Shaping a minibinder against a bacterial DUF4377 domain

The starting design is a 63-residue minibinder that lays its first and third helices against a site made mostly of strands on a bacterial DUF4377 domain-containing protein. All structures and changes in binding described here are computed, and none is measured in a laboratory.

Target: MLNKDLKNYLIALAIMVGFVSCQEESPTRAIITVTTSNGAPAYDGANSCKVILSQQGQINSAGNESNVYKMDYTSSNGSVEFEFVNEAILNIDVEYTTGNDIYTAESVIKLVREELVRKTVVVN

Starting design: SPYYYLYNLELFYNYLNYLAKKYGFEKAIEEVREALKYAPEKHREKLEVYLEDFEERLAAAQQ

This is the structural model for those sequences.
């Protein structure tokens, strides 16, 4: 004979275990925002910025070699997001072509495992 | 110092990790601080990030 209280208890335990099992790891992410020297997004109404995150031959603290190359373009708000497998210290290379002018910048970002890291780069 | 001849900060970072593994994070921090004394401007931001990285790892290891 099934006890209603036991059935309800077991259902509650299954929900609790399921909830704990649904804990997810946060991805390793970076948001790069590119601005002009006055702080406005580097965007001319038609053109945004090319952003390259890269490094080659770096050995992280766990002893793994990391070779990263990711390229994307900022949106009209000057920002772009990247996702990664692991932590790294990356070069940031930015190119903003607007009209007949090309502006570049270089910077560095340190990724933190399972966290979002934000970096603003100014093009001149 | 022979690490200055590499002109490649990725190789320097790998050397710092070797030092940290063999002699402790304090040794890696000492070497980055020494490199910063003579670093050209183009390398300073990345070397400062290296320094911060080892300082954070040292602090974590002391808990």
């Amino acid at each position: 004979m099934l006890n209603k209280d036991l059935k309800n208890y077991l259902i509650a335990l299954a929900i609790m275990v399921g909830f704990v099992s649904c804990q997810e790891e946060s991805p390793t992410r970076a948001i790069i925002t590119v601005t002009t020297s006055n702080g406005a997004p580097a965007y001319d109404g038609a053109n945004s910025c090319k952003v390259i995150l890269s490094q080659q031959g770096q050995i992280n603290s766990a002893g793994n070699e990391s070779n990263v190359y990711k390229m994307d373009y900022t949106s009209s708000n000057g920002s772009v997001e990247f996702e990664f497998v692991n932590e790294a210290i990356l070069n940031i290379d930015v190119e903003y072509t607007t009209g007949n002018d090309i502006y570049t910048a270089e910077s560095v970002i340190k990724l933190v495992r399972e966290e979002l890291v934000r970096k603003t780069v100014v093009v001149n | 110092s022979p690490y200055y001849y590499l002109y490649n900060l990725e190789l320097f970072y790998n050397y710092l990790n070797y030092l940290a593994k063999k002699y402790g994070f304090e040794k890696a921090i000492e070497e980055v601080r020494e490199a910063l004394k003579y670093a050209p401007e183009k390398h300073r931001e990345k070397l400062e990030v290296y320094l911060e990285d080892f300082e954070e790892r040292l602090a974590a290891a002391q808990q």

The binder's first helix carries Glu10, Tyr13, Asn14 and Asn17, which meet target residues Gly57 to Ile59, with Tyr13 also resting on target Ile89. On the binder's third helix, Glu45, Lys46, Val49, Tyr50 and Asp53 cover target Ile89 and Val108 between them. Binder Glu45 forms a salt bridge with target Lys119, and binder Asp53 and Glu56 pair with target Lys110. Each step mutates the working design, the best so far, and is compared with it.

1. What happens with Glu10Asp in the first helix and Tyr38Arg in the second? Predicted affinity is higher, and both mutations enter the working design. Glu10 only hydrogen-bonds to target Gln58. The shorter Asp keeps that bond, adds one to the backbone of target Gln56, and nestles against target Gln55, Gln56 and Gln58. Position 38 has no steady contact either way, so Asp10 is the likelier cause, though it is not tested alone.

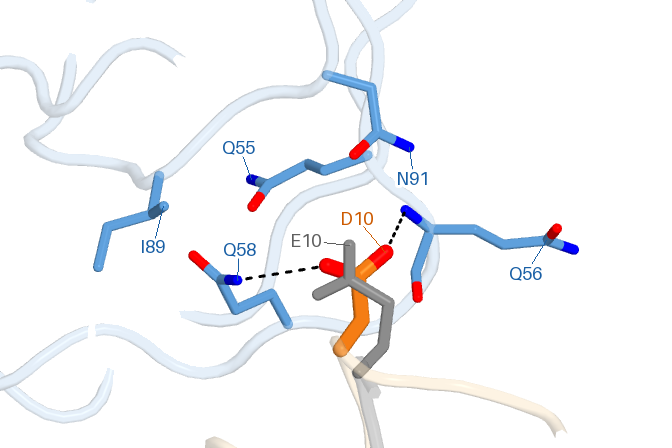
Glu10Asp near target Gln55, Gln56 and Gln58, with the old side chain gray, the new one orange and target residues blue. Throughout, dashed lines are the polar contacts of just the one model drawn; a bond that most other predictions lack is treated as absent in the text.

2. How does Lys46Tyr fare in the third helix? It ranks worse, so Lys stays. The ring keeps the contact with target Val108, leans on target Ser107 and bonds to its backbone. However, the hydrogen bond to target Asn91 disappears, and binder Asp10 leaves target Gln55. The Asn91 bond may be worth more than what replaces it.

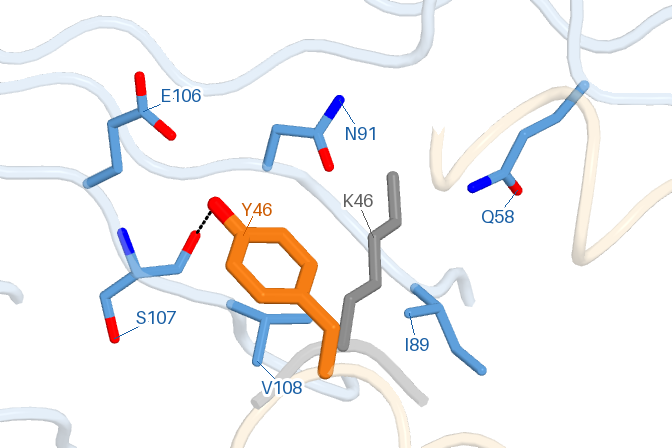
Lys46Tyr with target Asn91, Ser107 and Val108.

3. What about Lys46Trp, together with Leu6Glu in a loop? The pair ranks better and is carried forward. Trp, with its broad ring and NH donor, keeps the bond to target Asn91 while spreading over target Glu106, Ser107 and Val108. Binder Asp10 also gains a bond to Asn91 but stops packing on target Gln56. Position 6 makes no lasting contact, which points to Trp without proving it responsible.

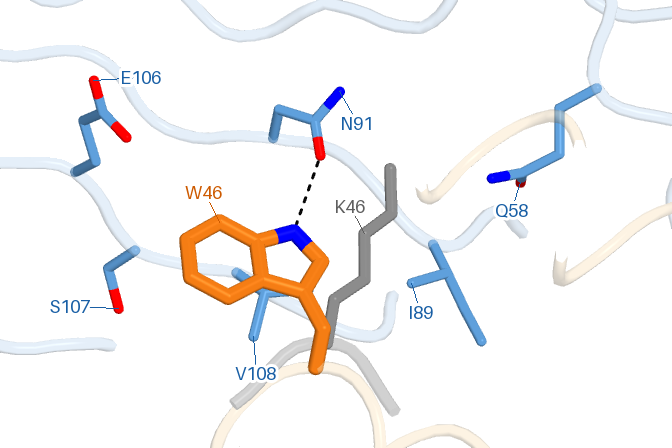
Lys46Trp with target Asn91, Glu106, Ser107 and Val108.

4. Where do Trp46Gln and Asp53Tyr lead? Predicted affinity is far lower, and the binder has no reliable placement. Gln offers much less surface than Trp, and Tyr lacks the charge that pairs Asp53 with target Lys110. Either loss could be responsible, and neither mutation is kept.

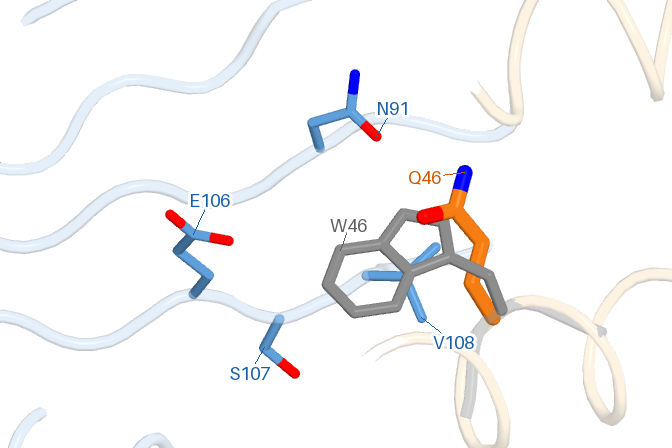
Trp46Gln, laid onto the earlier pose, near target Asn91 and Val108.

5. What do Trp46Met and Val49Ile do to the third helix? The variant ranks far worse and is dropped. Met touches target Ile89, Asn91 and Val108 but leaves Glu106 and Ser107, and neither it nor binder Asp10 now bonds to Asn91. Ile49 keeps Val's contacts with target Ile89 and Val108 and reaches target Lys110. Nonpolar contact seems a poor substitute for the lost bonds, though the bulkier Ile may share the blame.

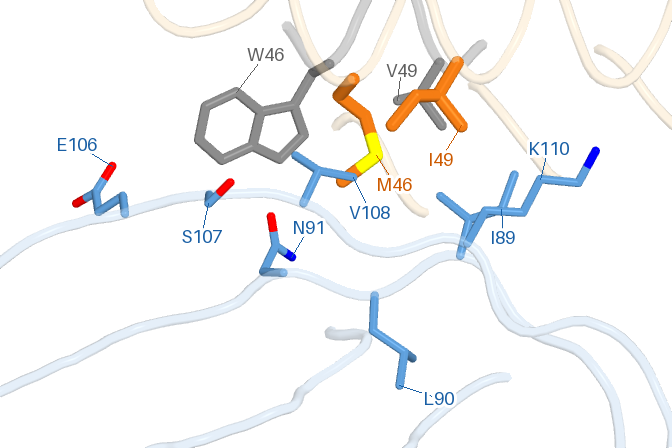
Trp46Met and Val49Ile among target Ile89, Asn91, Val108 and Lys110.

6. How does the binder respond to Tyr13Leu with Val49Met? Its predicted affinity falls steeply, with no trustworthy pose, so both are discarded. In the working design both positions lie against target Ile89. Removing a ring from one and lengthening the other may spoil the fit around that hydrophobic side chain.

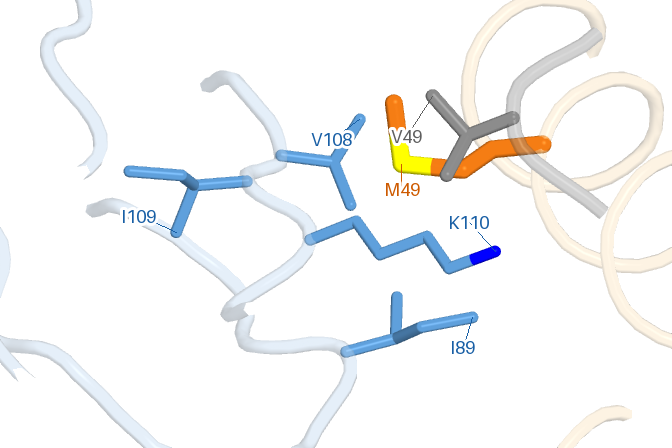
Val49Met beside target Ile89 and Val108.

7. What follows from Trp46Tyr alone? The design ranks worse, and Trp remains. Tyr touches target Asn91, Ser107 and Val108 and bonds to the Ser107 backbone, but gives up the Asn91 hydrogen bond and the contact with target Glu106. As in step 2, an aromatic ring that misses the Asn91 bond appears insufficient.

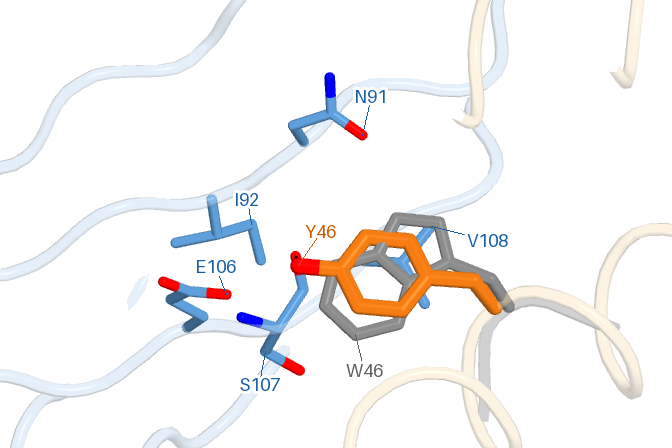
Trp46Tyr with target Asn91, Glu106, Ser107 and Val108.

8. What is the effect of Glu45Tyr and Asp53Glu? Predicted affinity is much lower, the binder's position becomes uncertain, and the pair is set aside. Tyr cannot replace Glu45's salt bridge to target Lys119. Glu53 retains the charge facing target Lys110 but has a longer reach, and its share of the loss is unknown.

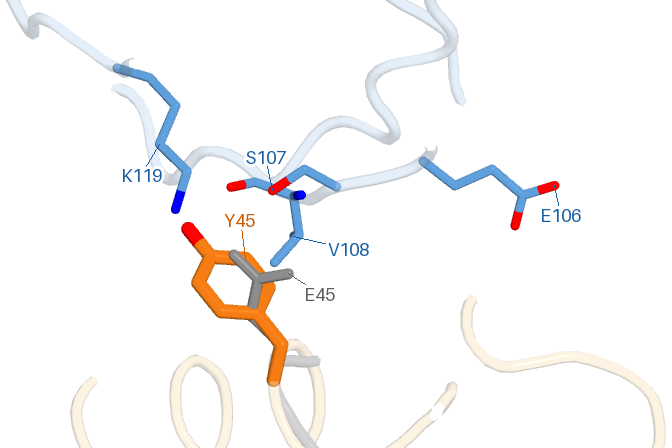
Glu45Tyr, laid onto the earlier pose, near target Ser107 and Lys119.

9. What if Asp10Glu and Trp46Lys restore two starting residues? The result ranks worse and is not adopted. Glu10 holds target Gln58 but loses the bonds to target Asn91 and the Gln56 backbone. Lys46 keeps its own Asn91 bond and its contact with target Val108, yet no longer covers target Glu106 and Ser107. Both thinner sets of contacts may contribute.

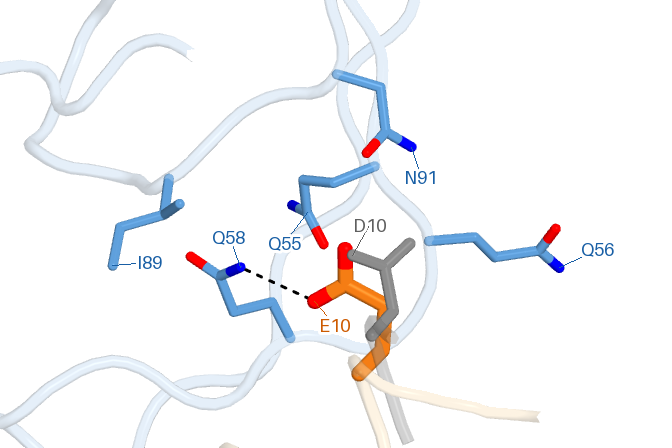
Asp10Glu near target Gln56, Gln58 and Asn91.

10. How do Trp46Asp and Glu56Trp turn out? They rank far worse, yield no dependable pose, and are left behind. Asp puts a small, negative side chain near target Glu106, where it may be repelled. Trp56, meanwhile, cannot form Glu56's salt bridge to target Lys110.

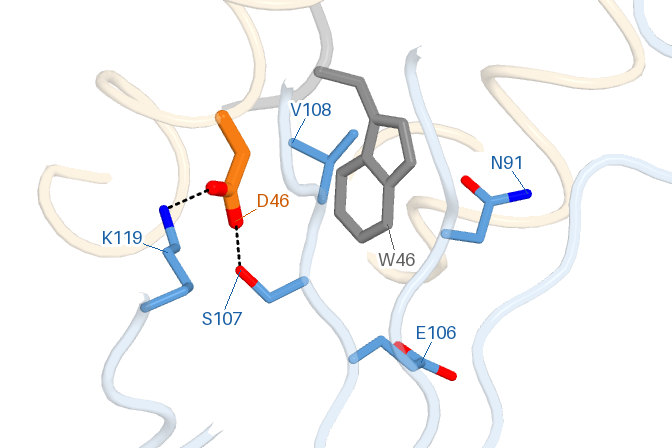
Trp46Asp near target Asn91, Glu106 and Val108.

11. What comes of Tyr13Phe with Glu45Gln? Predicted affinity drops sharply, and the working design stands. Phe still rests on target Gln58 and Ile89, while Gln45 still bonds to target Ser107 and touches Val108. The only contact lost is the salt bridge to target Lys119. That suggests the charge matters, although the missing Tyr hydroxyl cannot be ruled out.

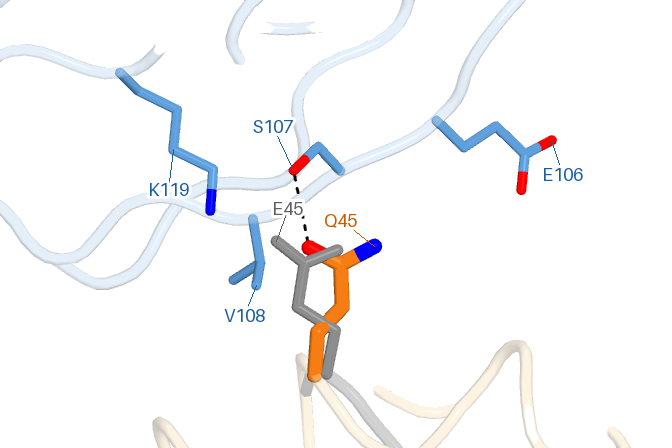
Glu45Gln with target Ser107, Val108 and Lys119.

12. What about Asp10Gly and Tyr50Met? This variant ranks much worse, cannot be placed with confidence, and is rejected. Gly has no side chain to make Asp10's hydrogen bonds and may loosen the first helix. Met replaces the ring lying on target Ile89 with a flexible chain, so both helices potentially lose support.

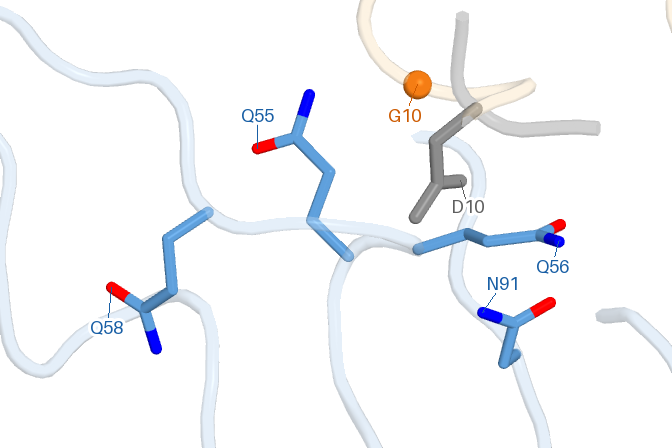
Asp10Gly near target Gln56, Gln58 and Asn91.

13. How does Asn17Thr in the first helix compare? Predicted affinity is higher, and Thr17 joins the working design. Asn17 hydrogen-bonds to the backbone of target Ile59, whereas Thr only grazes target Ile59 and Asn60. The contacts do not explain the gain, but that bond appears dispensable.

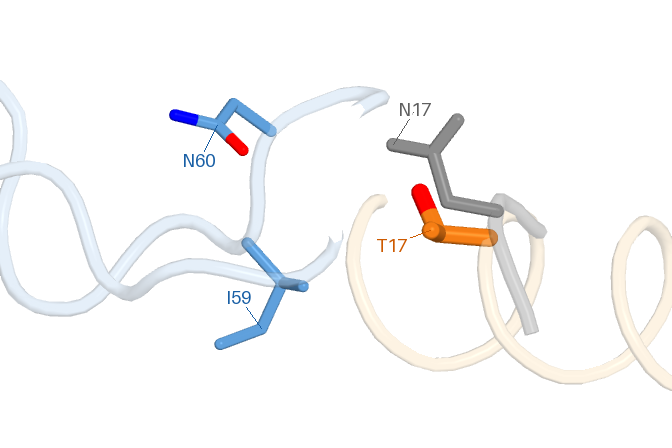
Asn17Thr beside target Ile59 and Asn60.

14. What happens with Tyr13Leu and Asp53Gln? The pair ranks far worse and is not retained. Leu makes no steady contact where Tyr meets target Gln58 and Ile89. Nearby, binder Asp10 loses its bonds to target Gln56 and Gln58, and binder Asn14 stops packing on Gln58. Gln53 touches target Ile89 and Lys110, but the salt bridge is gone. A looser first helix and the missing charge are both plausible causes.

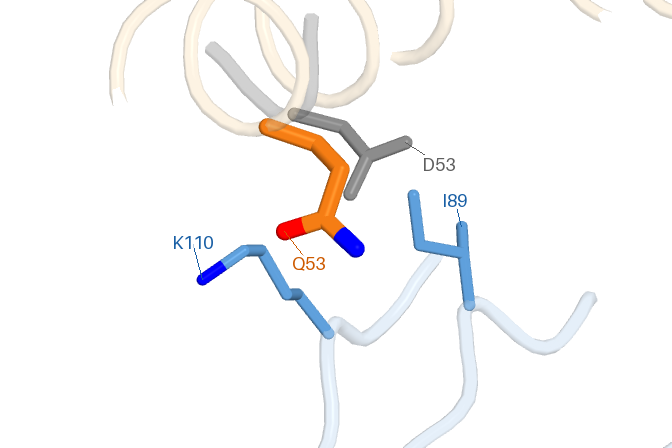
Asp53Gln with target Ile89 and Lys110.

15. How do Asp10Glu and Trp46Lys behave with Thr17 present? Predicted affinity is far lower, so Asp and Trp stay. Glu10 keeps the bond to the target Gln56 backbone but trades the one to target Gln58 for one to Asn91. Lys46 again uncovers target Glu106 and Ser107, and binder Arg57 leaves target Ser61. The reduced cover at position 46 is shared with step 9 and may help explain both results.

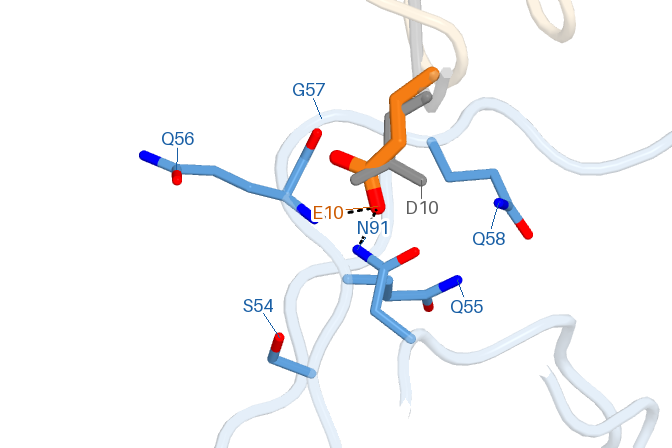
Asp10Glu near target Gln55, Gln56, Gln58 and Asn91.

16. Where do Asn14Asp and Glu45Lys take the design? It ranks far worse, with no credible pose, and neither mutation survives. Asn14 bonds to the backbone of target Gly57 and Ile59, and Asp lacks its amide donor. Lys45 brings a positive charge toward target Lys119, probably turning attraction into repulsion.

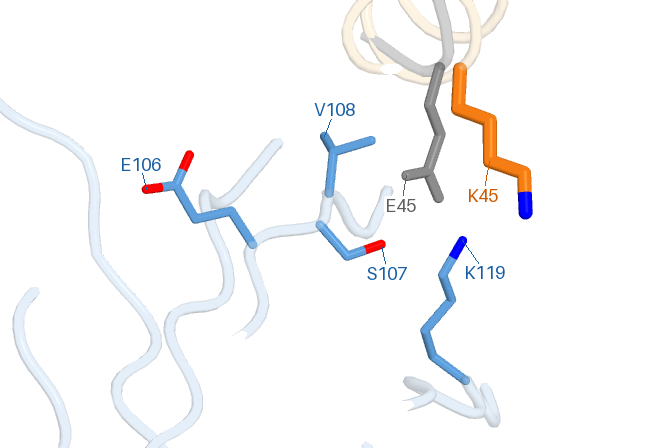
Glu45Lys, laid onto the earlier pose, near target Ser107 and Lys119.

17. What do the neighboring mutations Glu45Ile and Trp46Glu achieve? Predicted affinity is much lower and the placement unreliable, so both are abandoned. Ile can neither bond to target Ser107 through its side chain nor pair with target Lys119. Moving the acid one position along apparently does not compensate, perhaps because it displaces Trp and approaches target Glu106.

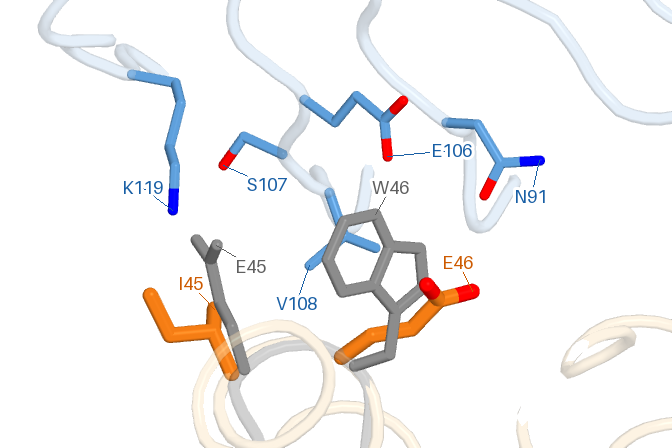
Glu45Ile and Trp46Glu, laid onto the earlier pose, near target Glu106, Ser107 and Lys119.

18. What results from Asp10Pro with Val49Phe? The variant ranks far worse, finds no convincing pose, and is dropped. Pro removes the acid that bonds to target Gln56 and Gln58 and tends to disrupt helices. Phe may be too large for Val's place against target Ile89 and Val108.

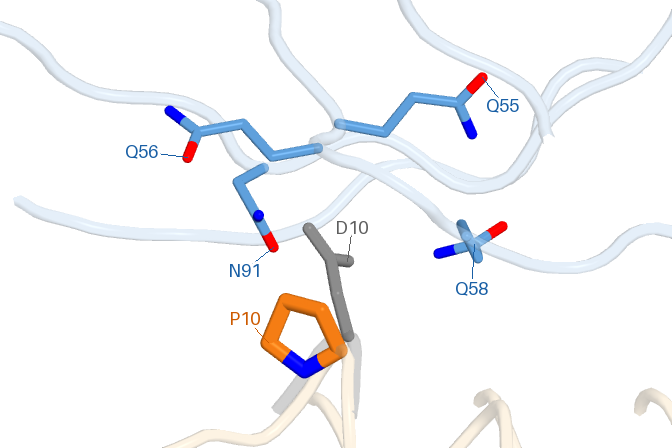
Asp10Pro, laid onto the earlier pose, near target Gln56 and Gln58.

19. How do Glu45Tyr and Arg57His fare? Predicted affinity is far lower, the pose is uncertain, and the working design is unchanged. Tyr again removes the charge facing target Lys119, while the shorter His may not reach target Ser61 as Arg does. Every variant lacking Glu45 ranks far worse, though each also carries a second mutation.

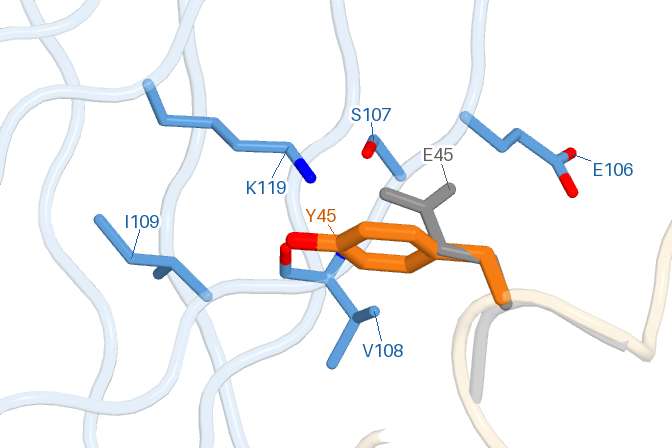
Glu45Tyr, laid onto the earlier pose, near target Ser107, Val108 and Lys119.

The best design overall comes from step 13 and carries Leu6Glu, Glu10Asp, Asn17Thr, Tyr38Arg and Lys46Trp. It ranks far better than the start, and its interface is predicted with confidence.

Final design: SPYYYEYNLDLFYNYLTYLAKKYGFEKAIEEVREALKRAPEKHREWLEVYLEDFEERLAAAQQ

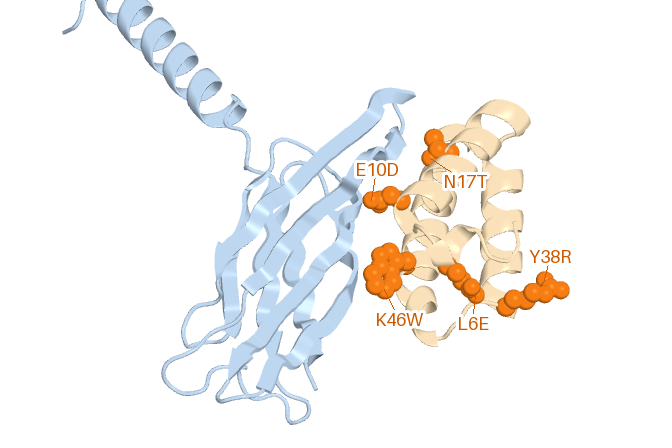
The final complex, with the target pale blue, the binder pale orange and side chains that differ from the start as orange spheres.

On the binder's first helix, the predictions favor a short acid at position 10 for target Gln56 and Gln58, Tyr13 against target Gln58 and Ile89, and an amide at 14 for the target backbone. Thr is preferred to Asn at 17, for reasons that remain unclear.

On the third helix, they favor Trp46, which combines a bond to target Asn91 with broad cover of target Glu106 to Val108. Compact Val49 and aromatic Tyr50 lie on target Ile89, and Arg57 reaches target Ser61. Acids at binder positions 45, 53 and 56 answer target Lys119 and Lys110.

The predictions argue against removing those charges, shrinking Trp46, enlarging Val49, or putting Gly or Pro at position 10. Most of these warnings come from paired mutations, so they are less certain for any one position than the directly tested preferences for Trp over Tyr at 46 and Thr over Asn at 17.